The target was the hydrogenase maturation nickel metallochaperone HypA from Candidatus Desantisbacteria.

Target sequence: MHEIGIAKGILKKALELATSSKKSKKVIKIKVKAGIGEMIIGDSLQFAFSRLAKGTAAAGAEIELEEFEGVGISIESVELEE

Starting antibody Fv, numbered sequentially along each chain: VH: QVQLVQSGAEVKKPGSSVKVSCKASGGTFSNSLISWVRQAPGQGLEWMGWINTSNGKANYAQKFQGRVIITADESSNTAYMELNSLKSEDTAVYYCAKHQLEPDGFHDGYTVTALDIWGQGTMVTVSS VL: DIVLTQTPLSLPVSLGDQASISCRSSQSLKNSNGDTNLHWYLQKPGQSPKLLIYKVSERHSGVPDRFSGSGSGTDFTLKISRVEAEDLGVYFCSQLPRRLRTTFGAGTKLELK

This is the structural model for those sequences.
Amino acid sequence: MHEIGIAKGILKKALELATSSKKSKKVIKIKVKAGIGEMIIGDSLQFAFSRLAKGTAAAGAEIELEEFEGVGISIESVELEE
Amino acid sequence: QVQLVQSGAEVKKPGSSVKVSCKASGGTFSNSLISWVRQAPGQGLEWMGWINTSNGKANYAQKFQGRVIITADESSNTAYMELNSLKSEDTAVYYCAKHQLEPDGFHDGYTVTALDIWGQGTMVTVSS
Amino acid sequence: DIVLTQTPLSLPVSLGDQASISCRSSQSLKNSNGDTNLHWYLQKPGQSPKLLIYKVSERHSGVPDRFSGSGSGTDFTLKISRVEAEDLGVYFCSQLPRRLRTTFGAGTKLELK
């Protein structure tokens, strides 16, 4: 499933950012910018992400999807607890 | 330079199907948005749909939904447009064209703009 | 869907004339990043369309500076300061709305008087 692969990439990057300090921080929200040409379904992406994130610092994190008139997917920001 | 080379002209009977190919050469096909546009004799341009070559997902104009299938094979740098249940009104030149991409301030994102590169066109004639 | 209305549909000219072609959209063409995705193409007899102007006023590579585009909101104009024989053909405006579903104007045929 296309969204599963995208969710894996998002999770990996979010965890890298969450562990960049000496202490791991919990991931609360991930803002993702995605081109409309990627044809991503936001609820499907959130569902796939939530399943993959179980047991990680990103468990329960919300994916906030912002679309633009283009192609490509990137993390705009990661909101960490504390 | 990327060039788009299309398959040759076809003569078809009503009710049949046609599949037109569009091969990219001289450049990358990856992460491309490819549109299909047709032009009936003496008429204007009509957008049929696009395909994202990186993920194989296609979006269709409402008029063609259910009759058109657009696919791509990234390993061969080729896109395809199949039009089913042909009618005489489908007689046209069919073009593939590649969208211009511009960086939009994302590290990995691009905005989609105009159709920069066009294939030479494929004449499809539907007659009894 | 957005409708693009071109005027005139036929524009007879003499070589050396200034030419002006209008494209009006049924809705604003401004996208989420503030760009206006209104484009112009020329189709010469027997050829595929070629991009002339993108995003209202940006000349595509190799397009002579006698071609200029302008406009905002719903009203757009393509101007040719001095028509040459190679400029004859059909001009199409086109737009790319937020859902990336391209539409075209009906075309304007630039032809000799």
């Amino acid at each position: 499933m296309h969204e599963i692969g995208i969710a894996k990439g998002i999770l990996k990057k979010a965890l890298e950012l969450a562990t960049s300090s000496k202490k791991s921080k919990k991931v609360i929200k991930i803002k993702v910018k995605a081109g409309i040409g990627e044809m991503i379904i936001g609820d499907s992406l959130q569902f796939a992400f939530s399943r993959l994130a179980k047991g990680t610092a990103a468990a329960g994190a919300e994916i906030e999807l912002e679309e633009f008139e283009g192609v490509g997917i990137s993390i705009e920001s990661v909101e960490l607890e504390e | 330079q990327v060039q788009l080379v299309q398959s040759g002209a076809e003569v078809k009977k009503p009710g049949s199907s046609v599949k037109v190919s569009c091969k990219a050469s001289g450049g990358t096909f990856s992460n491309s948005l490819i549109s299909w546009v047709r032009q009936a004799p003496g008429q204007g341009l009509e957008w049929m749909g696009w395909i994202n070559t990186s993920n194989g997902k296609a979006n269709y104009a409402q008029k063609f939904q259910g009759r058109v299938i657009i696919t791509a094979d990234e390993s061969s740098n080729t896109a395809y447009m199949e039009l089913n249940s042909l009618k005489s009104e489908d007689t046209a030149v069919y073009y593939c064209a590649k969208h211009q991409l511009e960086p939009d301030g994302f590290h990995d994102g691009y905005t989609v703009t105009a159709l920069d590169i066009w294939g030479q066109g494929t004449m499809v004639t539907v007659s009894s | 869907d957005i409708v693009l209305t071109q005027t005139p549909l036929s524009l007879p000219v003499s070589l050396g004339d200034q030419a002006s072609i209008s494209c009006r959209s049924s809705q604003s063409l401004k996208n989420s990043n503030g760009d206006t995705n209104l484009h112009w193409y020329l189709q010469k007899p027997g050829q595929s369309p070629k991009l002339l102007i993108y995003k209202v006023s940006e000349r595509h590579s190799g397009v002579p500076d006698r071609f200029s585009g302008s406009g905002s909101g719903t009203d757009f104009t393509l101007k040719i300061s001095r028509v040459e024989a190679e400029d004859l053909g059909v001009y199409f405006c086109s737009q790319l709305p937020r859902r990336l579903r391209t539409t075209f104007g009906a075309g304007t045929k630039l032809e000799l008087k």

All the structures and effects described here were computed rather than measured.

The first variant carried heavy-chain Lys57Gln/Phe106Gly/Asp108Gly. Lys57, in CDR-H2, lay against target His2 and Met39. In CDR-H3, Phe106 packed on target Lys33 and Phe68, while Asp108 grazed Val71, Gly72 and Ile73. Predicted binding was essentially unchanged, and the starting design remained the current lead. Gln57 kept both neighbours, but Gly106 had no lasting contact, suggesting that the phenylalanine ring was dispensable or its loss was offset.

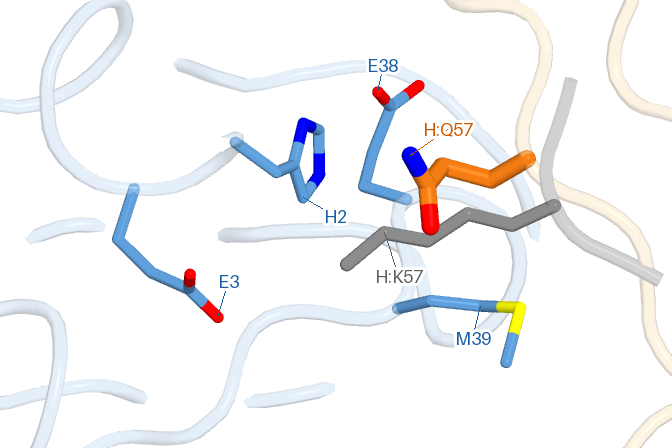
Heavy-chain Lys57Gln near target His2, Glu38 and Met39, with the old side chain in gray, the new one in orange and target residues in blue. These views use one predicted model apiece and draw its polar contacts as dashes; the text follows the consensus of the predictions, so the two can differ.

Heavy-chain Tyr110Phe was paired with light-chain Ser32Asp. Tyr110 made a backbone-to-backbone hydrogen bond with target Val71, and Ser32, in CDR-L1, hydrogen-bonded to target Glu69. The predicted effect was negative. Phe110 kept its backbone bond, but Asp32 replaced the serine's hydrogen bonds with a negative charge beside Glu69, and heavy-chain Val112 lost its backbone bond to that glutamate. Repulsion between the carboxylates was the likeliest cause.

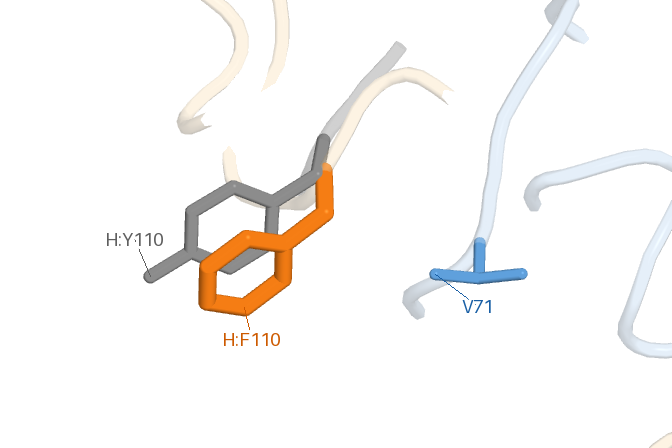
Heavy-chain Tyr110Phe beside target Val71.

Heavy-chain Gly109Tyr/Thr111His altered two CDR-H3 residues that only brushed the target around Phe68. This variant was a better predicted binder and became the current lead. Tyr109 packed against target Lys33, Phe68, Gly72 and Ser74, and His111 against Phe68, although heavy-chain Asp104 lost its contact with that ring. The larger side chains probably covered underused surface, but their contributions could not be separated.

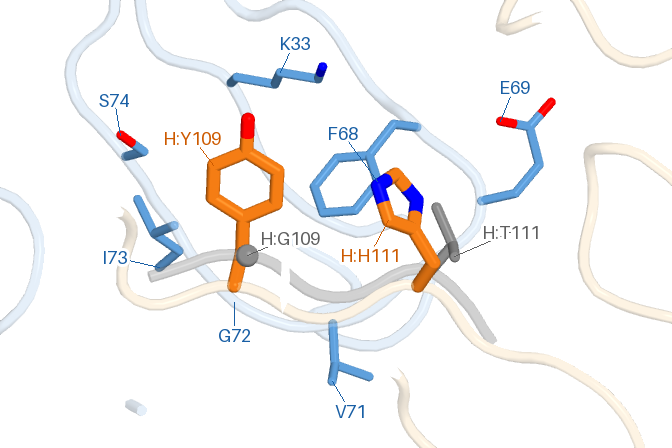
Heavy-chain Gly109Tyr/Thr111His with target Lys33, Phe68, Gly72 and Ser74.

Next came heavy-chain Ala58Phe with light-chain Arg99Val. Ala58 scarcely reached target Met39, whereas Arg99, in CDR-L3, rested on target Ile36 and formed a salt bridge with Glu67. The pair was expected to hurt binding and was dropped. Phe58 gained no real contact, and the short, uncharged Val99 barely reached Ile36. The missing salt bridge plausibly explained the decline.

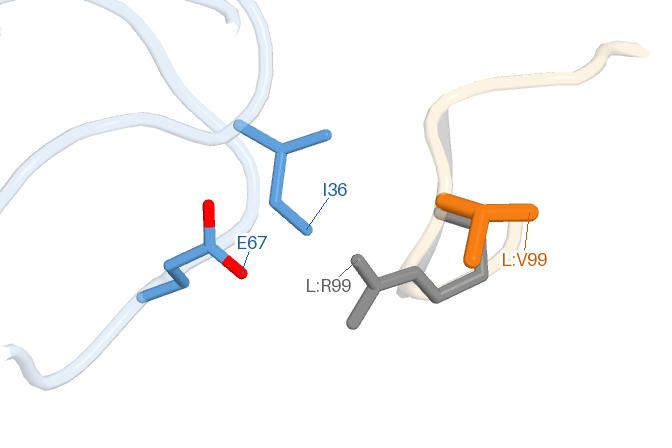
Light-chain Arg99Val near target Ile36 and Glu67.

In heavy-chain His107Tyr/Tyr110Val, the histidine being replaced skimmed target Ser74, and the tyrosine both packed on and hydrogen-bonded to Val71. The predicted effect was strongly negative. Tyr107 made no steady contact. Val110 retained both interactions, but heavy-chain Leu101 came away from target Val71 and light-chain Arg99 from Ile36. A β-branched residue in place of the ring may have supported the loop less well.

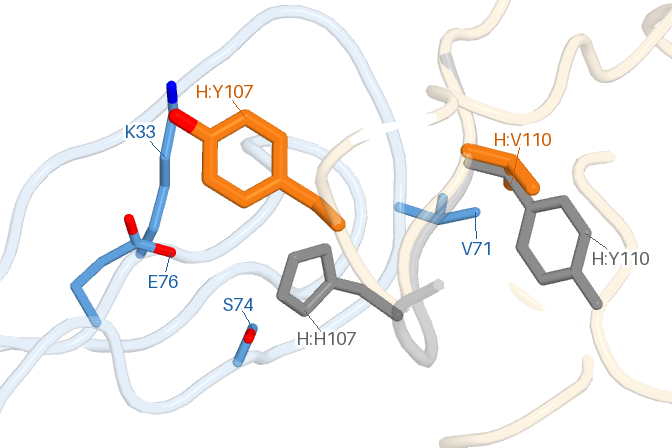
Heavy-chain His107Tyr/Tyr110Val with target Val71 and Ser74.

Heavy-chain Asn52Lys/Val112Thr changed two residues that bonded to the target's backbone: Asn52 to Gly37, and Val112, which also packed on Gly70, to Glu69. The result was a much poorer predicted binder. Lys52 traded its hydrogen bond for a salt bridge to target Glu38 and contact with Val71. Thr112 kept the backbone bond but lost the packing on Gly70. The new charge pair apparently could not make up for the close contacts surrendered.

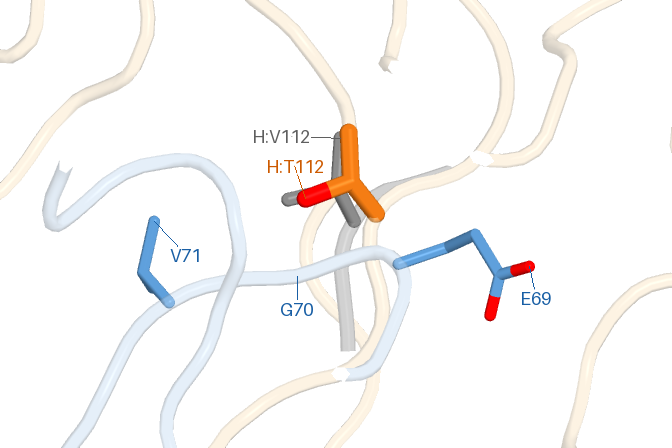
Heavy-chain Val112Thr beside target Glu69, Gly70 and Val71.

The single mutation heavy-chain Tyr109Leu replaced the ring lying on target Lys33, Phe68, Gly72 and Ser74. It was expected to help and was carried forward. Leu109 kept all of these neighbours and added Ile73, although light-chain Arg99 stopped packing on target Ile36. A branched aliphatic side chain seemed to fit this strand surface more closely than a flat ring.

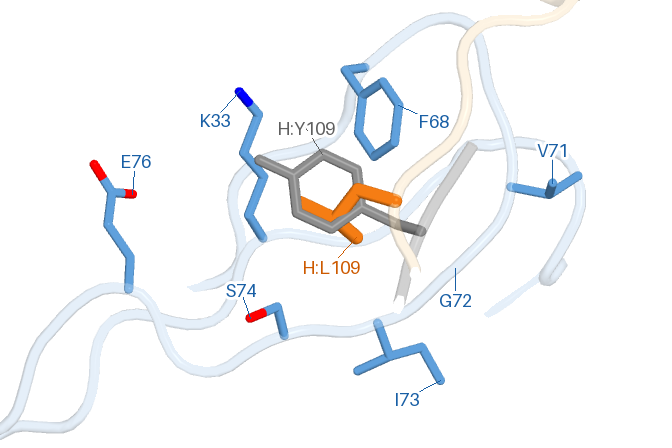
Heavy-chain Tyr109Leu among target Lys33, Phe68, Gly72, Ile73 and Ser74.

Heavy-chain Ala58Ile/Val112Tyr was combined with light-chain Asn31Arg. Ala58 bordered target Met39, Val112 held Glu69 and Gly70, and Asn31 packed on Glu69. The predicted effect was strongly negative. The antibody shifted on the target, and neither Ile58 nor Arg31 made steady contact. Tyr112 reached target Ile36 but lost the backbone bond to Glu69. Heavy-chain Trp50 left target Gly37 and Met39, and Asn52 lost its bond to Gly37. The tyrosine may have been too bulky for a site suited to valine.

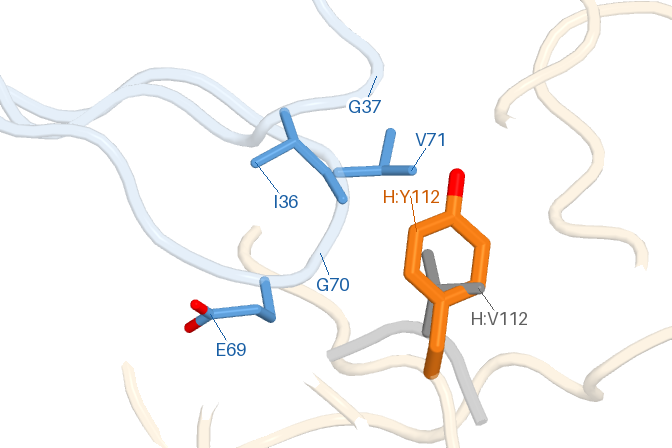
Heavy-chain Val112Tyr with target Ile36, Glu69 and Gly70.

Heavy-chain Asn59His/Leu109Phe altered a marginal contact with target Met39 and the leucine spanning Lys33, Phe68 and Gly72 to Ser74. This variant was a poorer predicted binder than the current lead. His59 packed on Met39, and Phe109 touched the same residues as leucine, so the contacts alone did not explain the decline. It was consistent with leucine fitting better than a ring, though His59 could have contributed.

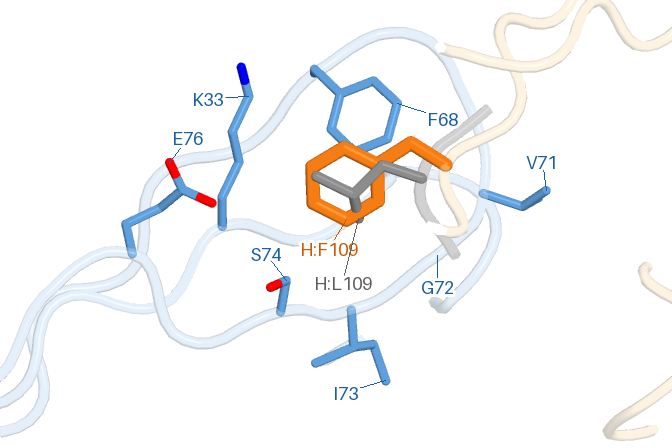
Heavy-chain Leu109Phe among target Lys33, Phe68, Gly72, Ile73 and Ser74.

Heavy-chain Ala58Thr was then tested alone, at a position just touching target Met39. The predicted effect was neutral, and alanine was retained. Threonine made equally little contact, as expected at the edge of an interface.

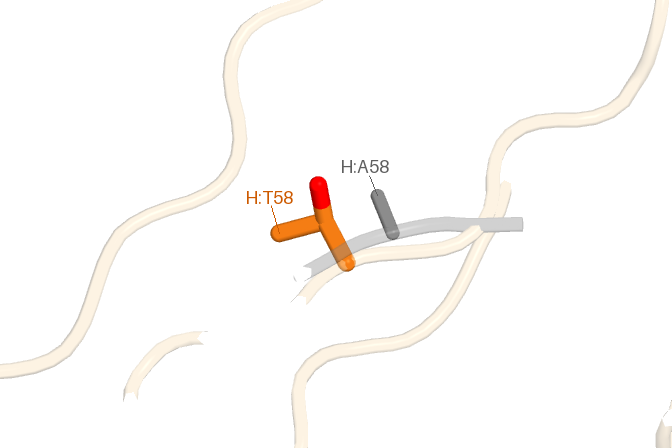
Heavy-chain Ala58Thr, with no target residue close enough to show.

Heavy-chain Thr113Leu and light-chain Thr36Asp replaced threonines in CDR-H3 and CDR-L1 that had no steady contact with the target. The predicted effect was positive, and both mutations entered the current lead. Neither new residue engaged the target, so any benefit was presumably indirect, perhaps through loop positioning.

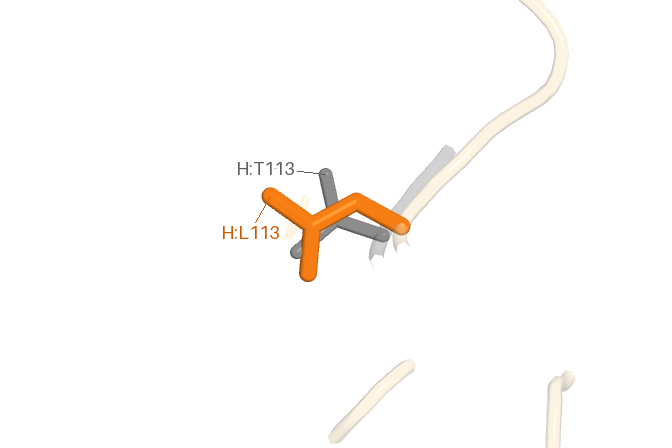
Heavy-chain Thr113Leu, with no target residue near enough to draw.

Heavy-chain Thr28Ser/Asn31Lys accompanied light-chain Pro97Val. The two CDR-H1 residues stood clear of the target, and Pro97, in CDR-L3, grazed target Glu69. Together the mutations were expected to help, and all were kept. Ser28 and Lys31 remained out of contact and Val97 still only grazed Glu69, leaving the gain unexplained by direct interactions.

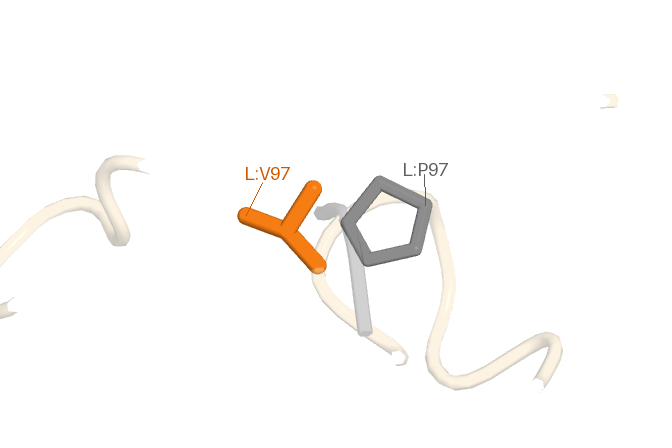
Light-chain Pro97Val, with no target residue close enough to show.

Heavy-chain Lys57Phe/His107Tyr replaced the lysine against target His2 and Met39 and the histidine near Ser74. The predicted effect was negative. Phe57 kept the lysine's partners, while Tyr107 again had no steady contact. The shared tyrosine may have hurt both variants that carried it, but it was never tested alone.

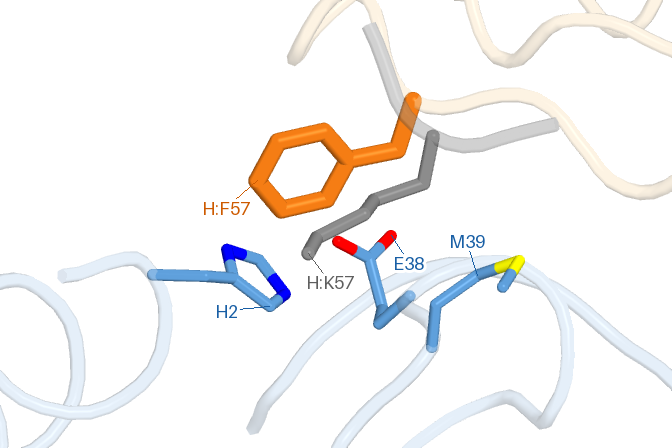
Heavy-chain Lys57Phe near target His2, Glu38 and Met39.

Light-chain Val97Tyr/Leu100Trp enlarged two CDR-L3 residues, the valine at the fringe of target Glu69 and the leucine packed on Ile36 and Glu69. This gave a far poorer predicted binder. Tyr97 stayed peripheral, and Trp100 extended to target Gly37 and Gly70. However, light-chain Asn31 lost contact with target Glu69, and Arg99 lost its salt bridge to Glu67. The added bulk probably displaced these useful neighbours.

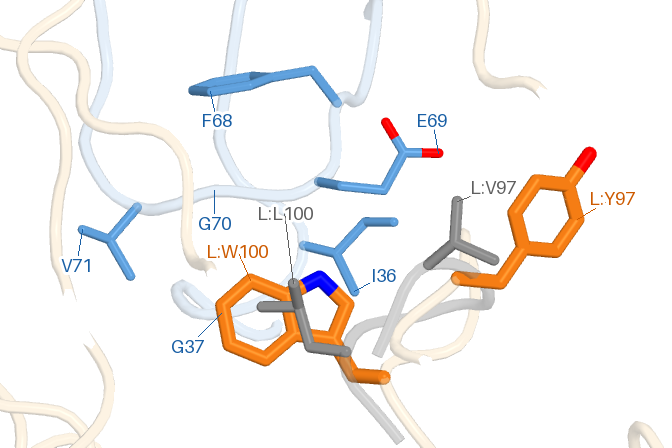
Light-chain Val97Tyr/Leu100Trp with target Ile36, Gly37, Glu69 and Gly70.

Heavy-chain Asn52His/Asp108Ser changed the asparagine bonded to the backbone of target Gly37 and the aspartate skirting Val71 to Ile73. Predicted binding barely moved, and the current lead stood. His52 packed on and hydrogen-bonded to target Glu38 instead, while Ser108 bonded to the backbone of Ile73. The new interactions may simply have balanced the lost one.

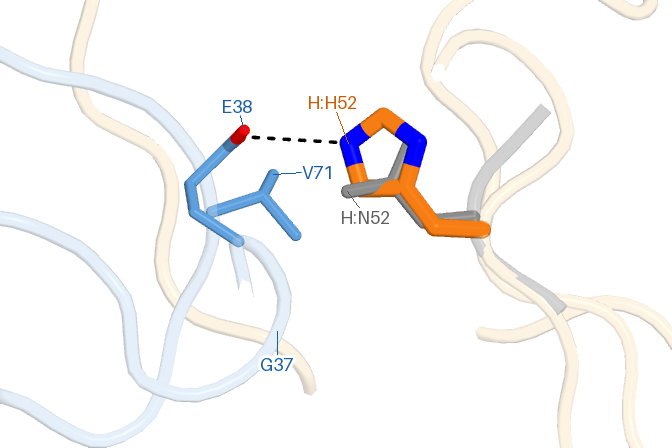
Heavy-chain Asn52His with target Gly37, Glu38 and Val71.

The best design overall carried heavy-chain Thr28Ser/Asn31Lys/Gly109Leu/Thr111His/Thr113Leu and light-chain Thr36Asp/Pro97Val. It was a far better predicted binder than the starting antibody, with a confidently modelled interface.

Final sequence: VH: QVQLVQSGAEVKKPGSSVKVSCKASGGSFSKSLISWVRQAPGQGLEWMGWINTSNGKANYAQKFQGRVIITADESSNTAYMELNSLKSEDTAVYYCAKHQLEPDGFHDLYHVLALDIWGQGTMVTVSS VL: DIVLTQTPLSLPVSLGDQASISCRSSQSLKNSNGDDNLHWYLQKPGQSPKLLIYKVSERHSGVPDRFSGSGSGTDFTLKISRVEAEDLGVYFCSQLVRRLRTTFGAGTKLELK

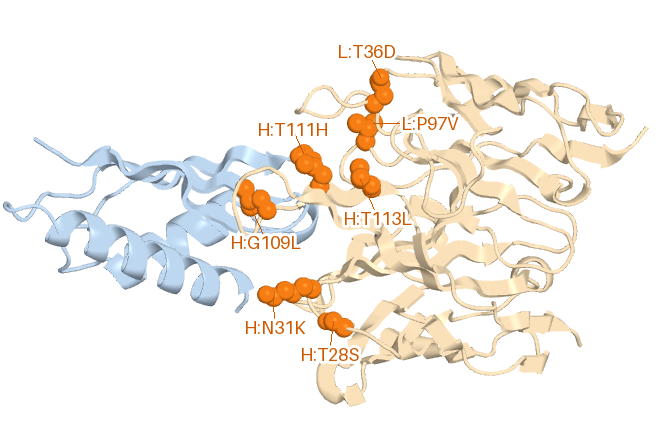
The final complex, with the target in pale blue, the antibody in pale orange and the side chains that differ from the start as orange spheres.

The predictions favored a binder that gripped the target's Glu69–Val71 loop through backbone hydrogen bonds from heavy-chain Tyr110 and Val112, with valine's compact, nonpolar side chain against Gly70 and Leu101 against Val71. The adjoining target surface around Lys33, Phe68 and Ile73 was best covered by leucine at heavy-chain 109, with His111 also on Phe68 and Asp104 pairing with Lys33.

On the light chain, the favored residues were a small, neutral hydrogen-bond donor at 32 for target Glu69, arginine at 99 for Glu67, and leucine at 100 against Ile36. Around target Gly37 to Met39, heavy-chain Trp50 supplied packing, and Asn52 and Asn55 supplied hydrogen bonds to the backbone.

Although most mutations were tested in combination, the predictions argued against an acid beside target Glu69, loss of the Glu67 salt bridge, tyrosine at heavy-chain 107, valine at heavy-chain 110, and large rings at heavy-chain 112 or light-chain 100. They favored added contact only where the existing hydrogen bonds and charge pairs stayed in place.